An arginine on a loop of phosphomannomutase 2, the target in this study, lay among aromatic, acidic and basic side chains of a 93-residue minibinder. All structures and binding effects described here were computed, and experiments might show something different.

Target sequence: MAAPGPALCLFDVDGTLTAPRQKITKEMDDFLQKLRQKIKIGVVGGSDFEKVQEQLGNDVVEKYDYVFPENGLVAYKDGKLLCKQNIQSHLGEALIQDLINYCLSYIAKVKLPKKRGTFIEFRNGMLNVSPIGRSCSQEERIEFYELDKKENIRQKFVADLRKEFAGKGLTFSIGGQISFDVFPDGWDKRYCLRHVENDGYKTIYFFGDKTMPGGNDHEIFTDPRTVGYSVTAPEDTRRICEELFS

Starting binder, the initial reference: GATVEDVRRLLELVKKNKLSINFNYYFKKYSSGGKMTKEQYRAFMEELFEVIFEDDDYDFRKGMSSEDEQEMARLIQKLKADPDLADEFVKLV

Computed backbone of the complex, before any changes:
């Protein structure tokens, strides 16, 4: 049974509204439009706006009350662009250069069987840092990954970064085989909550499929501003919504 | 259900898009004695999906059409759901 009062449902896309990397089905799309007659609905994902449109339709900003590509760094409300944010505007050039220069100096000193290129990739919401370089081959990626499991190269690098940039509001997250990400505290899917927390909702529901620690939905799922539901497929999402909002 | 033709189609998309996927590495990671249980097969297929689509460390998707991306993702999920094809998958890679 749903809590009383005005409510918003925020949905992750992959695995929650769609099968992974697939377009939304007509059945699920029709269901969400019925649900929208009762409550406000929104979507949040890590992908850019074009990918969200590909999966949910070119008319996504008309069909959802909120659309939050890139964790909400790009935000649409009631069909209108509300926000475009990036790490340069937030952190400032001086801190970004300190961070980049520290990483390049550190990488210069790390001895590896191979070093390639593209050690730092500047993205809208993060820096991606790779000790071997992203231009390595898949065989070279696997070689680094196996070495890293034994020698904790990325873990030691991140530990040194956490010490050097303590108090600067930065999060360091190791993922994949050859890199880690650096981004401002709270710039996971929780970022989108700033766009809705003052809109008068008594309850903000969140639905996601990767809610375990380390999963992309974990932080927003466990955030006290949301009531989180973990799902395994769009059918679970529909069933739970029907139970809550019948 | 999934068929041998689904395996062949996935491998055709890998070749068409010039993906340098080391299937042997991932197979060895998840197998015991040259074979996978149903649970190991599902984990193997899940990691292949993550490596191709969710791990930003790979540029697999650069230059891949949206249509090929969607079909490859669909085939991987379909094959993951049908572990009886594990032996046929191994034979074809």
């Amino acid at each position: 049974m749903a809590a009383p009062g005005p409510a918003l449902c925020l949905f992750d896309v992959d695995g929650t509204l769609t099968a992974p990397r697939q377009k939304i089905t007509k059945e699920m799309d029709d269901f969400l439009q019925k649900l929208r007659q009762k409550i406000k609905i929104g979507v949040v994902g890590g992908s850019d706006f074009e990918k969200v449109q590909e999966q949910l339709g070119n008319d996504v900003v008309e069909k959802y009350d909120y659309v939050f590509p890139e964790n909400g760094l790009v935000a649409y409300k009631d069909g209108k662009l509300l926000c475009k944010q990036n790490i340069q505007s937030h952190l400032g050039e001086a801190l970004i250069q300190d961070l980049i220069n520290y990483c390049l100096s550190y990488i210069a000193k790390v001895k590896l069987p191979k070093k390639r290129g593209t050690f730092i990739e500047f993205r809208n919401g993060m820096l991606n840092v790779s000790p071997i370089g992203r231009s390595c081959s898949q065989e070279e990626r696997i070689e680094f990954y196996e070495l890293d499991k034994k020698e904790n190269i990325r873990q030691k690098f991140v530990a040194d970064l956490r010490k050097e940039f303590a108090g600067k509001g930065l999060t360091f997250s190791i993922g994949g085989q050859i890199s880690f990400d650096v981004f401002p505290d709270g710039w996971d899917k929780r970022y989108c909550l700033r766009h809705v927390e003052n809109d008068g909702y008594k309850t903000i529901y969140f639905f996601g499929d990767k809610t375990m620690p380390g999963g992309n939905d974990h932080e927003i799922f466990t955030d006290p501003r949301t009531v989180g539901y973990s799902v395994t497929a769009p059918e679970d999402t529909r069933r739970i919504c029907e139970e809550l909002f019948s | 259900g999934a068929t041998v033709e689904d395996v062949r189609r996935l491998l055709e998309l890998v070749k068409k898009n010039k993906l340098s996927i080391n299937f042997n590495y991932y197979f060895k990671k998840y197998s015991s004695g040259g074979k996978m249980t149903k649970e190991q097969y599902r984990a193997f297929m899940e990691e292949l999906f993550e490596v191709i689509f969710e791990d930003d460390d790979y540029d697999f998707r650069k230059g891949m059409s949206s249509e090929d991306e969607q079909e490859m993702a669909r085939l991987i999920q379909k094959l993951k759901a049908d572990p009886d094809l594990a032996d046929e998958f191994v034979k074809l890679v």

The first round made F53K in the binder, replacing a phenylalanine that rested against that arginine, Arg21, and hydrogen-bonded to it through the backbone. The substitution was predicted to diminish binding greatly. No reliable pose emerged, plausibly because a ring suited to arginine had given way to a repelling charge.

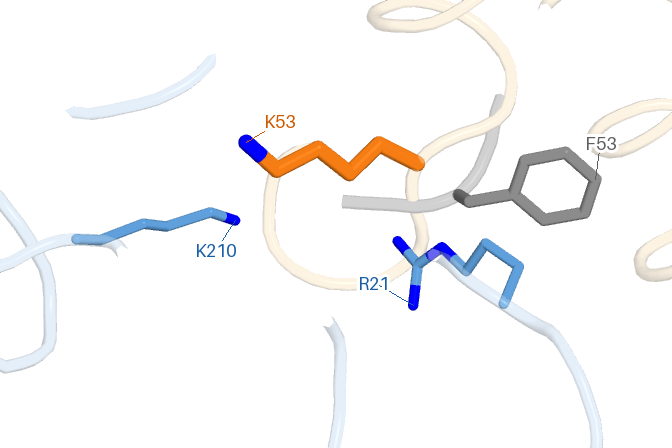
F53K near target Arg21 and Lys210, with the old side chain gray, the new one orange and target residues blue. Throughout, dashed lines are the polar contacts of just the one model drawn; the description keeps to bonds found in a majority of the models.

R61K altered a binder arginine whose charge lay close to target Arg21. Expected affinity was essentially unchanged, and the reference stood. Lysine preserved the same pairing of like charges, which probably explained the indifference.

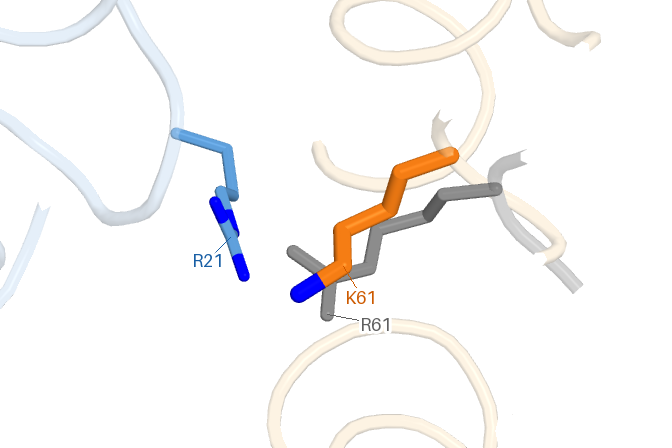
R61K beside target Arg21.

Round three combined D57Y, A73H and Q77Y. Binder Asp57 had formed a salt bridge with target Arg134 and hydrogen bonds with the Gln177–Ser179 loop, while Ala73 touched target Arg21 and Gln77 grazed target Pro20. The variant was a far poorer predicted binder and could not be placed with confidence. Lost polar bonds or added bulk may have been responsible.

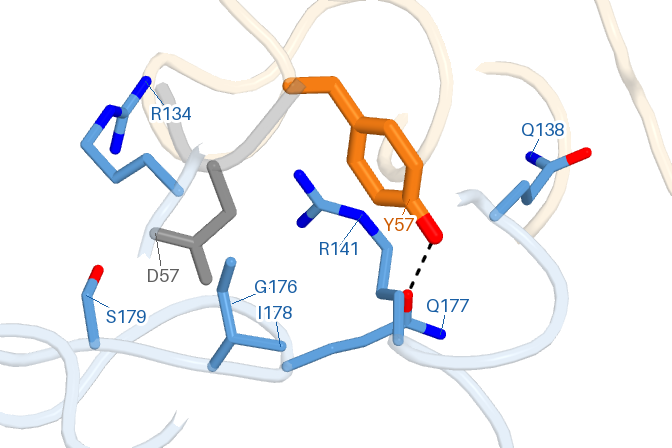
D57Y among target Arg134, Arg141 and the Gly176–Ser179 loop.

Next came S20K, N22Y and Q70W. On the target, the serine had brushed Gln138, the asparagine had met Glu139 and Ile142, and the glutamine had contacted Gln22, Lys23 and Glu54. Predicted binding held level, and nothing was adopted. The new tyrosine reached target Arg141 and Gln177 and the tryptophan reached Arg21 and Gln55, but lost hydrogen bonds to target Glu139 and Glu54 perhaps offset these gains.

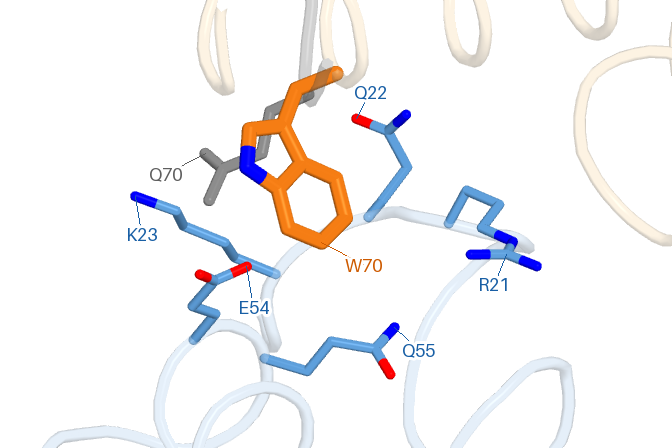
Q70W with target Arg21, Gln22, Lys23, Glu54 and Gln55.

Y25E replaced a binder tyrosine that lay against target Ile142 and hydrogen-bonded to Glu146. This was expected to reduce affinity. Both contacts disappeared, as did the bond from binder Tyr26 to target Gln177. The glutamate sat near target Glu139, suggesting that repulsion compounded the loss.

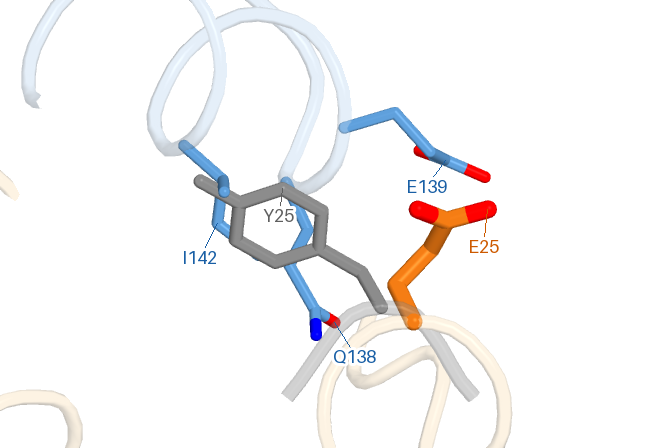
Y25E near target Glu139 and Ile142, with the old binder overlaid on the new pose.

Round six introduced N22L, Y41F and Y58E. Binder Asn22 had engaged target Glu139 and Ile142, Tyr41 had no lasting partner, and Tyr58 had leaned on target Gln138 and Arg141. The set was predicted to boost binding and became the reference. The backbones of binder Leu22 and Lys18 now bonded to Gln138, and binder Asp59 paired with Arg141. Neither Phe41 nor Glu58 held a steady contact, so the benefit may have been partly indirect.

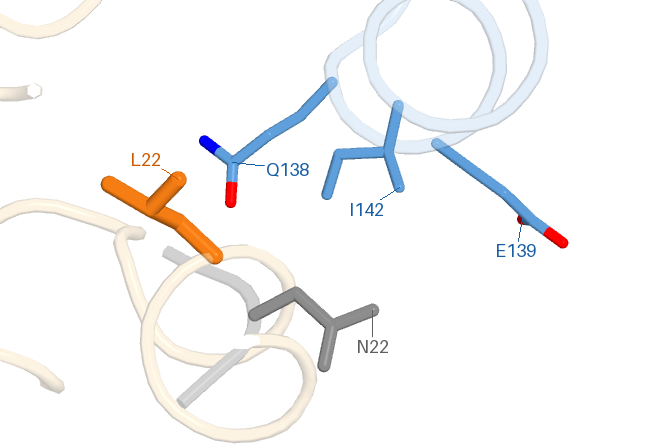
N22L beside target Gln138, Glu139 and Ile142.

I21S, D57T and F60S followed. The isoleucine had touched target Gln138 and Glu139, the aspartate had paired with Arg134 and Arg141, and the phenylalanine had covered Gln138 and Arg141. Modelled affinity hardly moved, leaving the reference in place. Several salt bridges were lost, possibly balanced by new contacts that included a hydrogen bond from binder Ser21 to target Glu139.

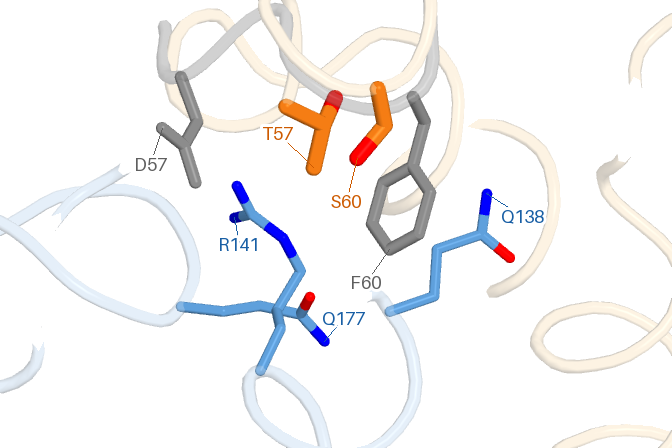
D57T and F60S near target Gln138, Arg141 and Gln177, with the old binder overlaid on the new pose.

F60L alone changed the binder residue lying on target Gln138 and Arg141. The result was expected to be a stronger binder and was carried forward. Leucine kept both partners, while binder Leu22, Val51 and Asp59 settled against target Ile142, Gln177 and Arg134, respectively. A smaller nonpolar side chain apparently allowed a closer fit.

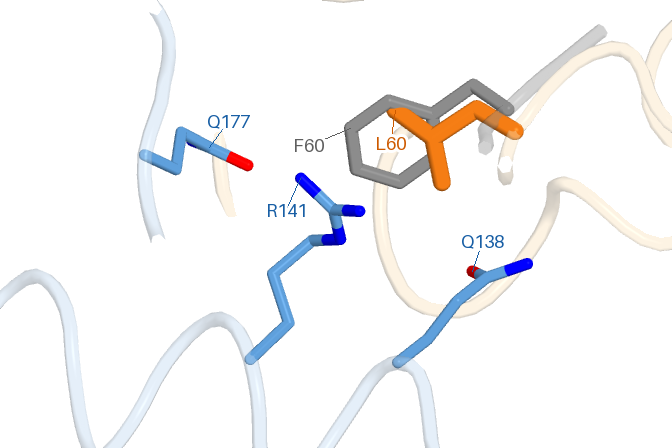
F60L with target Gln138, Arg141 and Gln177.

Round nine made S32E, M72L and Q77N, at positions where only the glutamine had even grazed the target, at Pro20. Predicted binding stayed much the same, and the set was not kept. The replacements remained just as peripheral, the likely reason they mattered little.

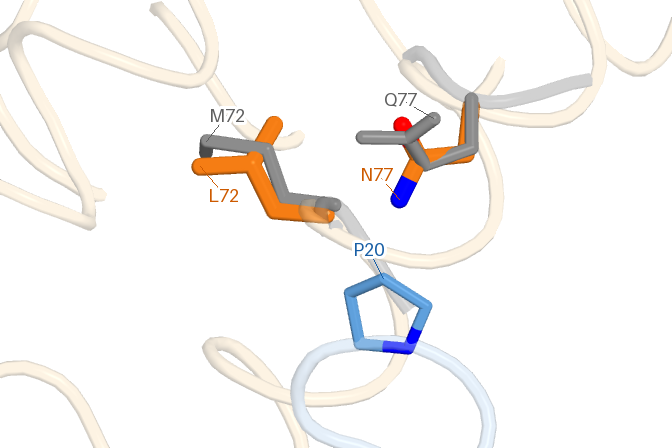
Q77N and M72L, with target Pro20.

K18L, L19I and E54K were tried together. Binder Lys18 and Leu19 had adjoined target Gln138, and binder Glu54 had formed a salt bridge with target Lys210. A poorer predicted binder resulted. The Gln138 contacts survived, but Lys54 lay against target Gly176 instead of Lys210. Charge reversal was the likeliest cause, although it was not tested alone.

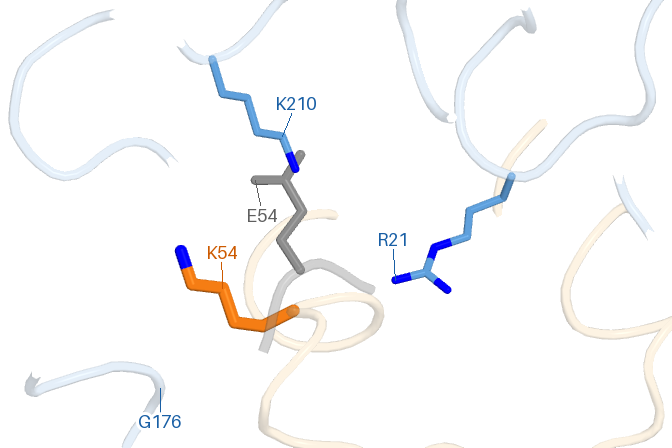
E54K among target Arg21, Gly176 and Lys210.

Round eleven brought E47T, F53Q and L60V. Binder Glu47 had only brushed target Tyr145, whereas Phe53 had rested on target Arg21 and Leu60 on target Gln138 and Arg141. The combination was expected to reduce affinity severely, and it yielded no dependable pose from which to read new contacts. Loss of the ring at position 53 was a likely contributor, given the first round, although valine may also have been too short at position 60.

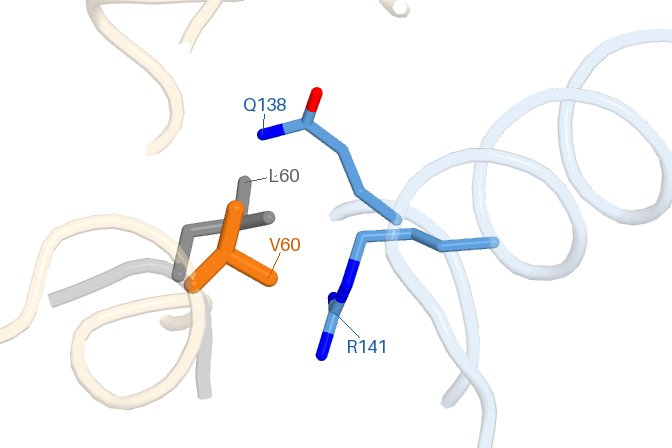
L60V beside target Gln138 and Arg141.

D59K replaced a binder aspartate that bridged target Arg134 and Arg141. The substitution was predicted to diminish binding. Lysine touched only target Ser135, presumably because its positive charge was unwelcome between the arginines.

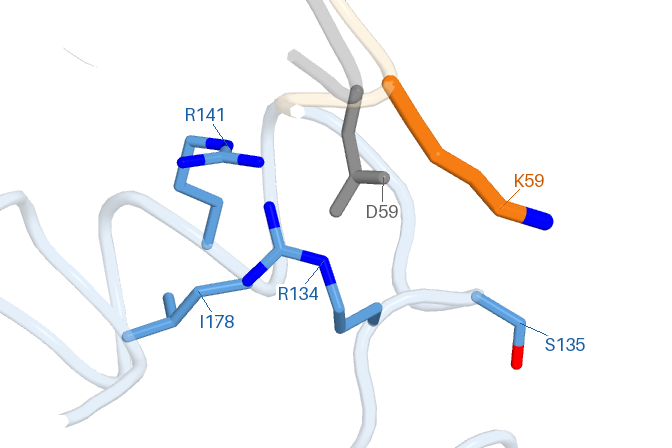
D59K near target Arg134, Ser135 and Arg141.

Round thirteen combined D57G, Q77N and A81K. Binder Asp57 had contacted target Arg134 and Arg141, Gln77 had skimmed target Pro20, and Ala81 had no stable contact. Together the substitutions were expected to enhance affinity, and this design became the reference. Gly57 scarcely reached the target, but binder Asp55 gained a hydrogen bond to the backbone of target Gly176, and the backbone of binder Asp56 gained one to Arg141. Glycine may have let the adjoining acidic loop reseat, though its contribution was not isolated.

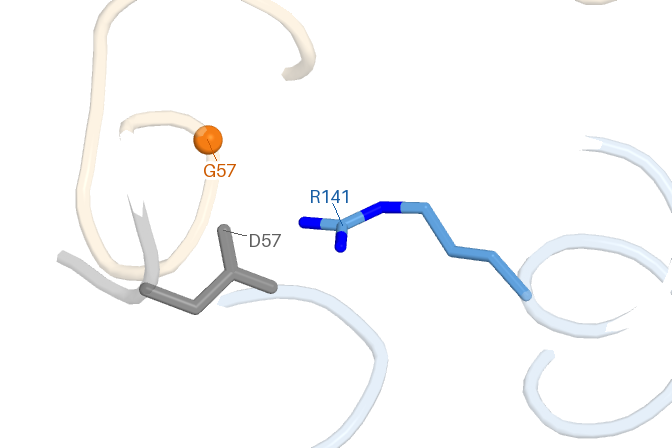
D57G beside target Arg141, with the old binder overlaid on the new pose.

Y26F, E58N and S66K came next. The tyrosine had hydrogen-bonded to target Gln177 and the serine to target Glu54, while the glutamate by now paired with Arg123 and Arg134. Expected affinity was about equal, so the reference was retained. Binder Asn58 gave up those salt bridges, but Lys66 formed others with target Glu50 and Glu54, and Phe26 met target Tyr145, in what looked like an even trade.

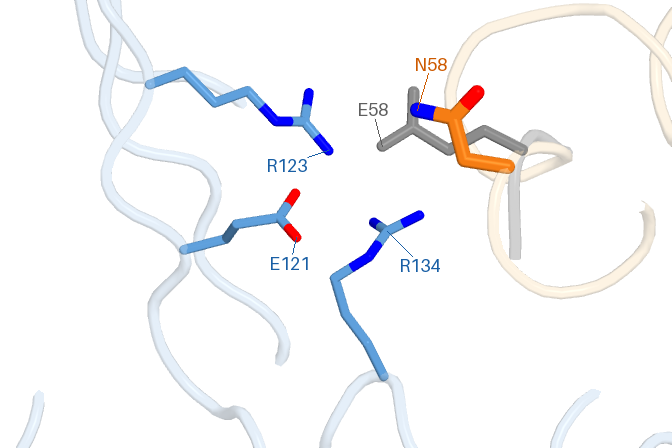
E58N with target Glu121, Arg123 and Arg134.

Round fifteen made I21W, E58L and D59G. The isoleucine had rested on target Gln138 and Glu139, and both acids had paired with Arg134, the glutamate also with Arg123. The variant was expected to be a much weaker binder. Its pose shifted, and although the tryptophan added contact with target Ile142, those salt bridges vanished. Their loss, the larger ring or both could have accounted for the decline.

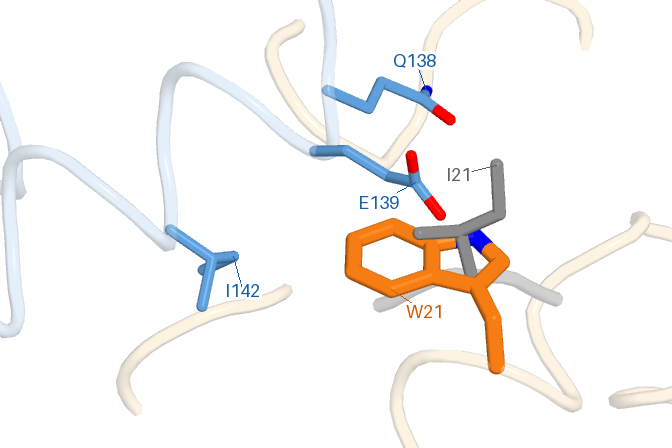
I21W against target Gln138, Glu139 and Ile142.

Y25V, D59Y and S66Y replaced the binder's partners for target Ile142 and Glu146, for Arg134, and for Glu54, respectively. The combination was expected to reduce affinity sharply. Valine retained only Ile142, Tyr59 touched Arg134 without a salt bridge, and Tyr66 bonded to target Lys23. Binder Asp55 also left target Gly175 and Gly176. The earlier single substitutions at positions 25 and 59 suggested that both sites contributed.

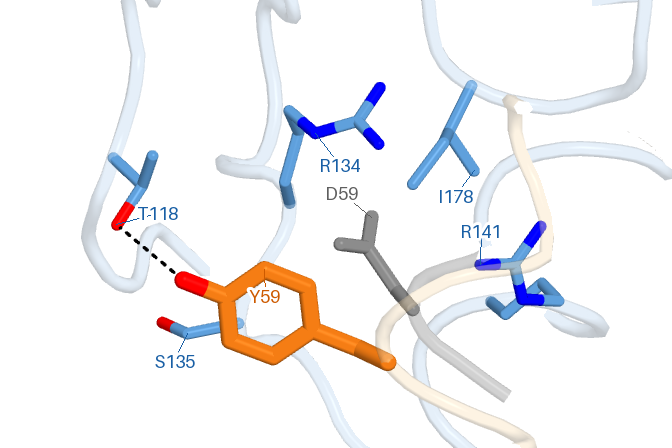
D59Y near target Thr118, Arg134, Ser135 and Arg141.

The best design was therefore that of round thirteen, carrying N22L, Y41F, D57G, Y58E, F60L, Q77N and A81K. It was a far better predicted binder than the start, with a confidently modelled interface.

Final sequence: GATVEDVRRLLELVKKNKLSILFNYYFKKYSSGGKMTKEQFRAFMEELFEVIFEDDGEDLRKGMSSEDEQEMARLINKLKKDPDLADEFVKLV

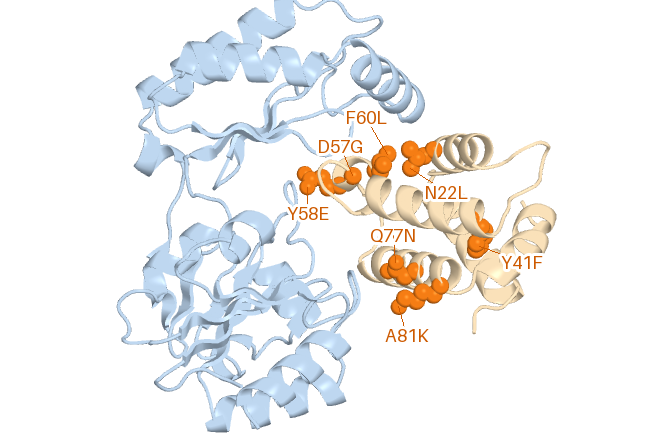
The final complex, with the target pale blue, the binder pale orange and the substituted side chains as orange spheres.

The predictions favored acidic binder residues facing the target's basic groups: Glu54 at Lys210, Asp56 at Arg141, and Glu58 and Asp59 around Arg123 and Arg134. They also favored aromatic rings at binder Phe53, against target Arg21, and Tyr25, against target Ile142 and Glu146. Leucine was preferred to phenylalanine at binder position 60, over target Gln138 and Arg141, and position 57 accommodated small side chains. The changes to avoid were positive charge at binder positions 53, 59 and probably 54, an acid at 25, and, less certainly, bulk at 57 or the joint removal of the acids at 58 and 59.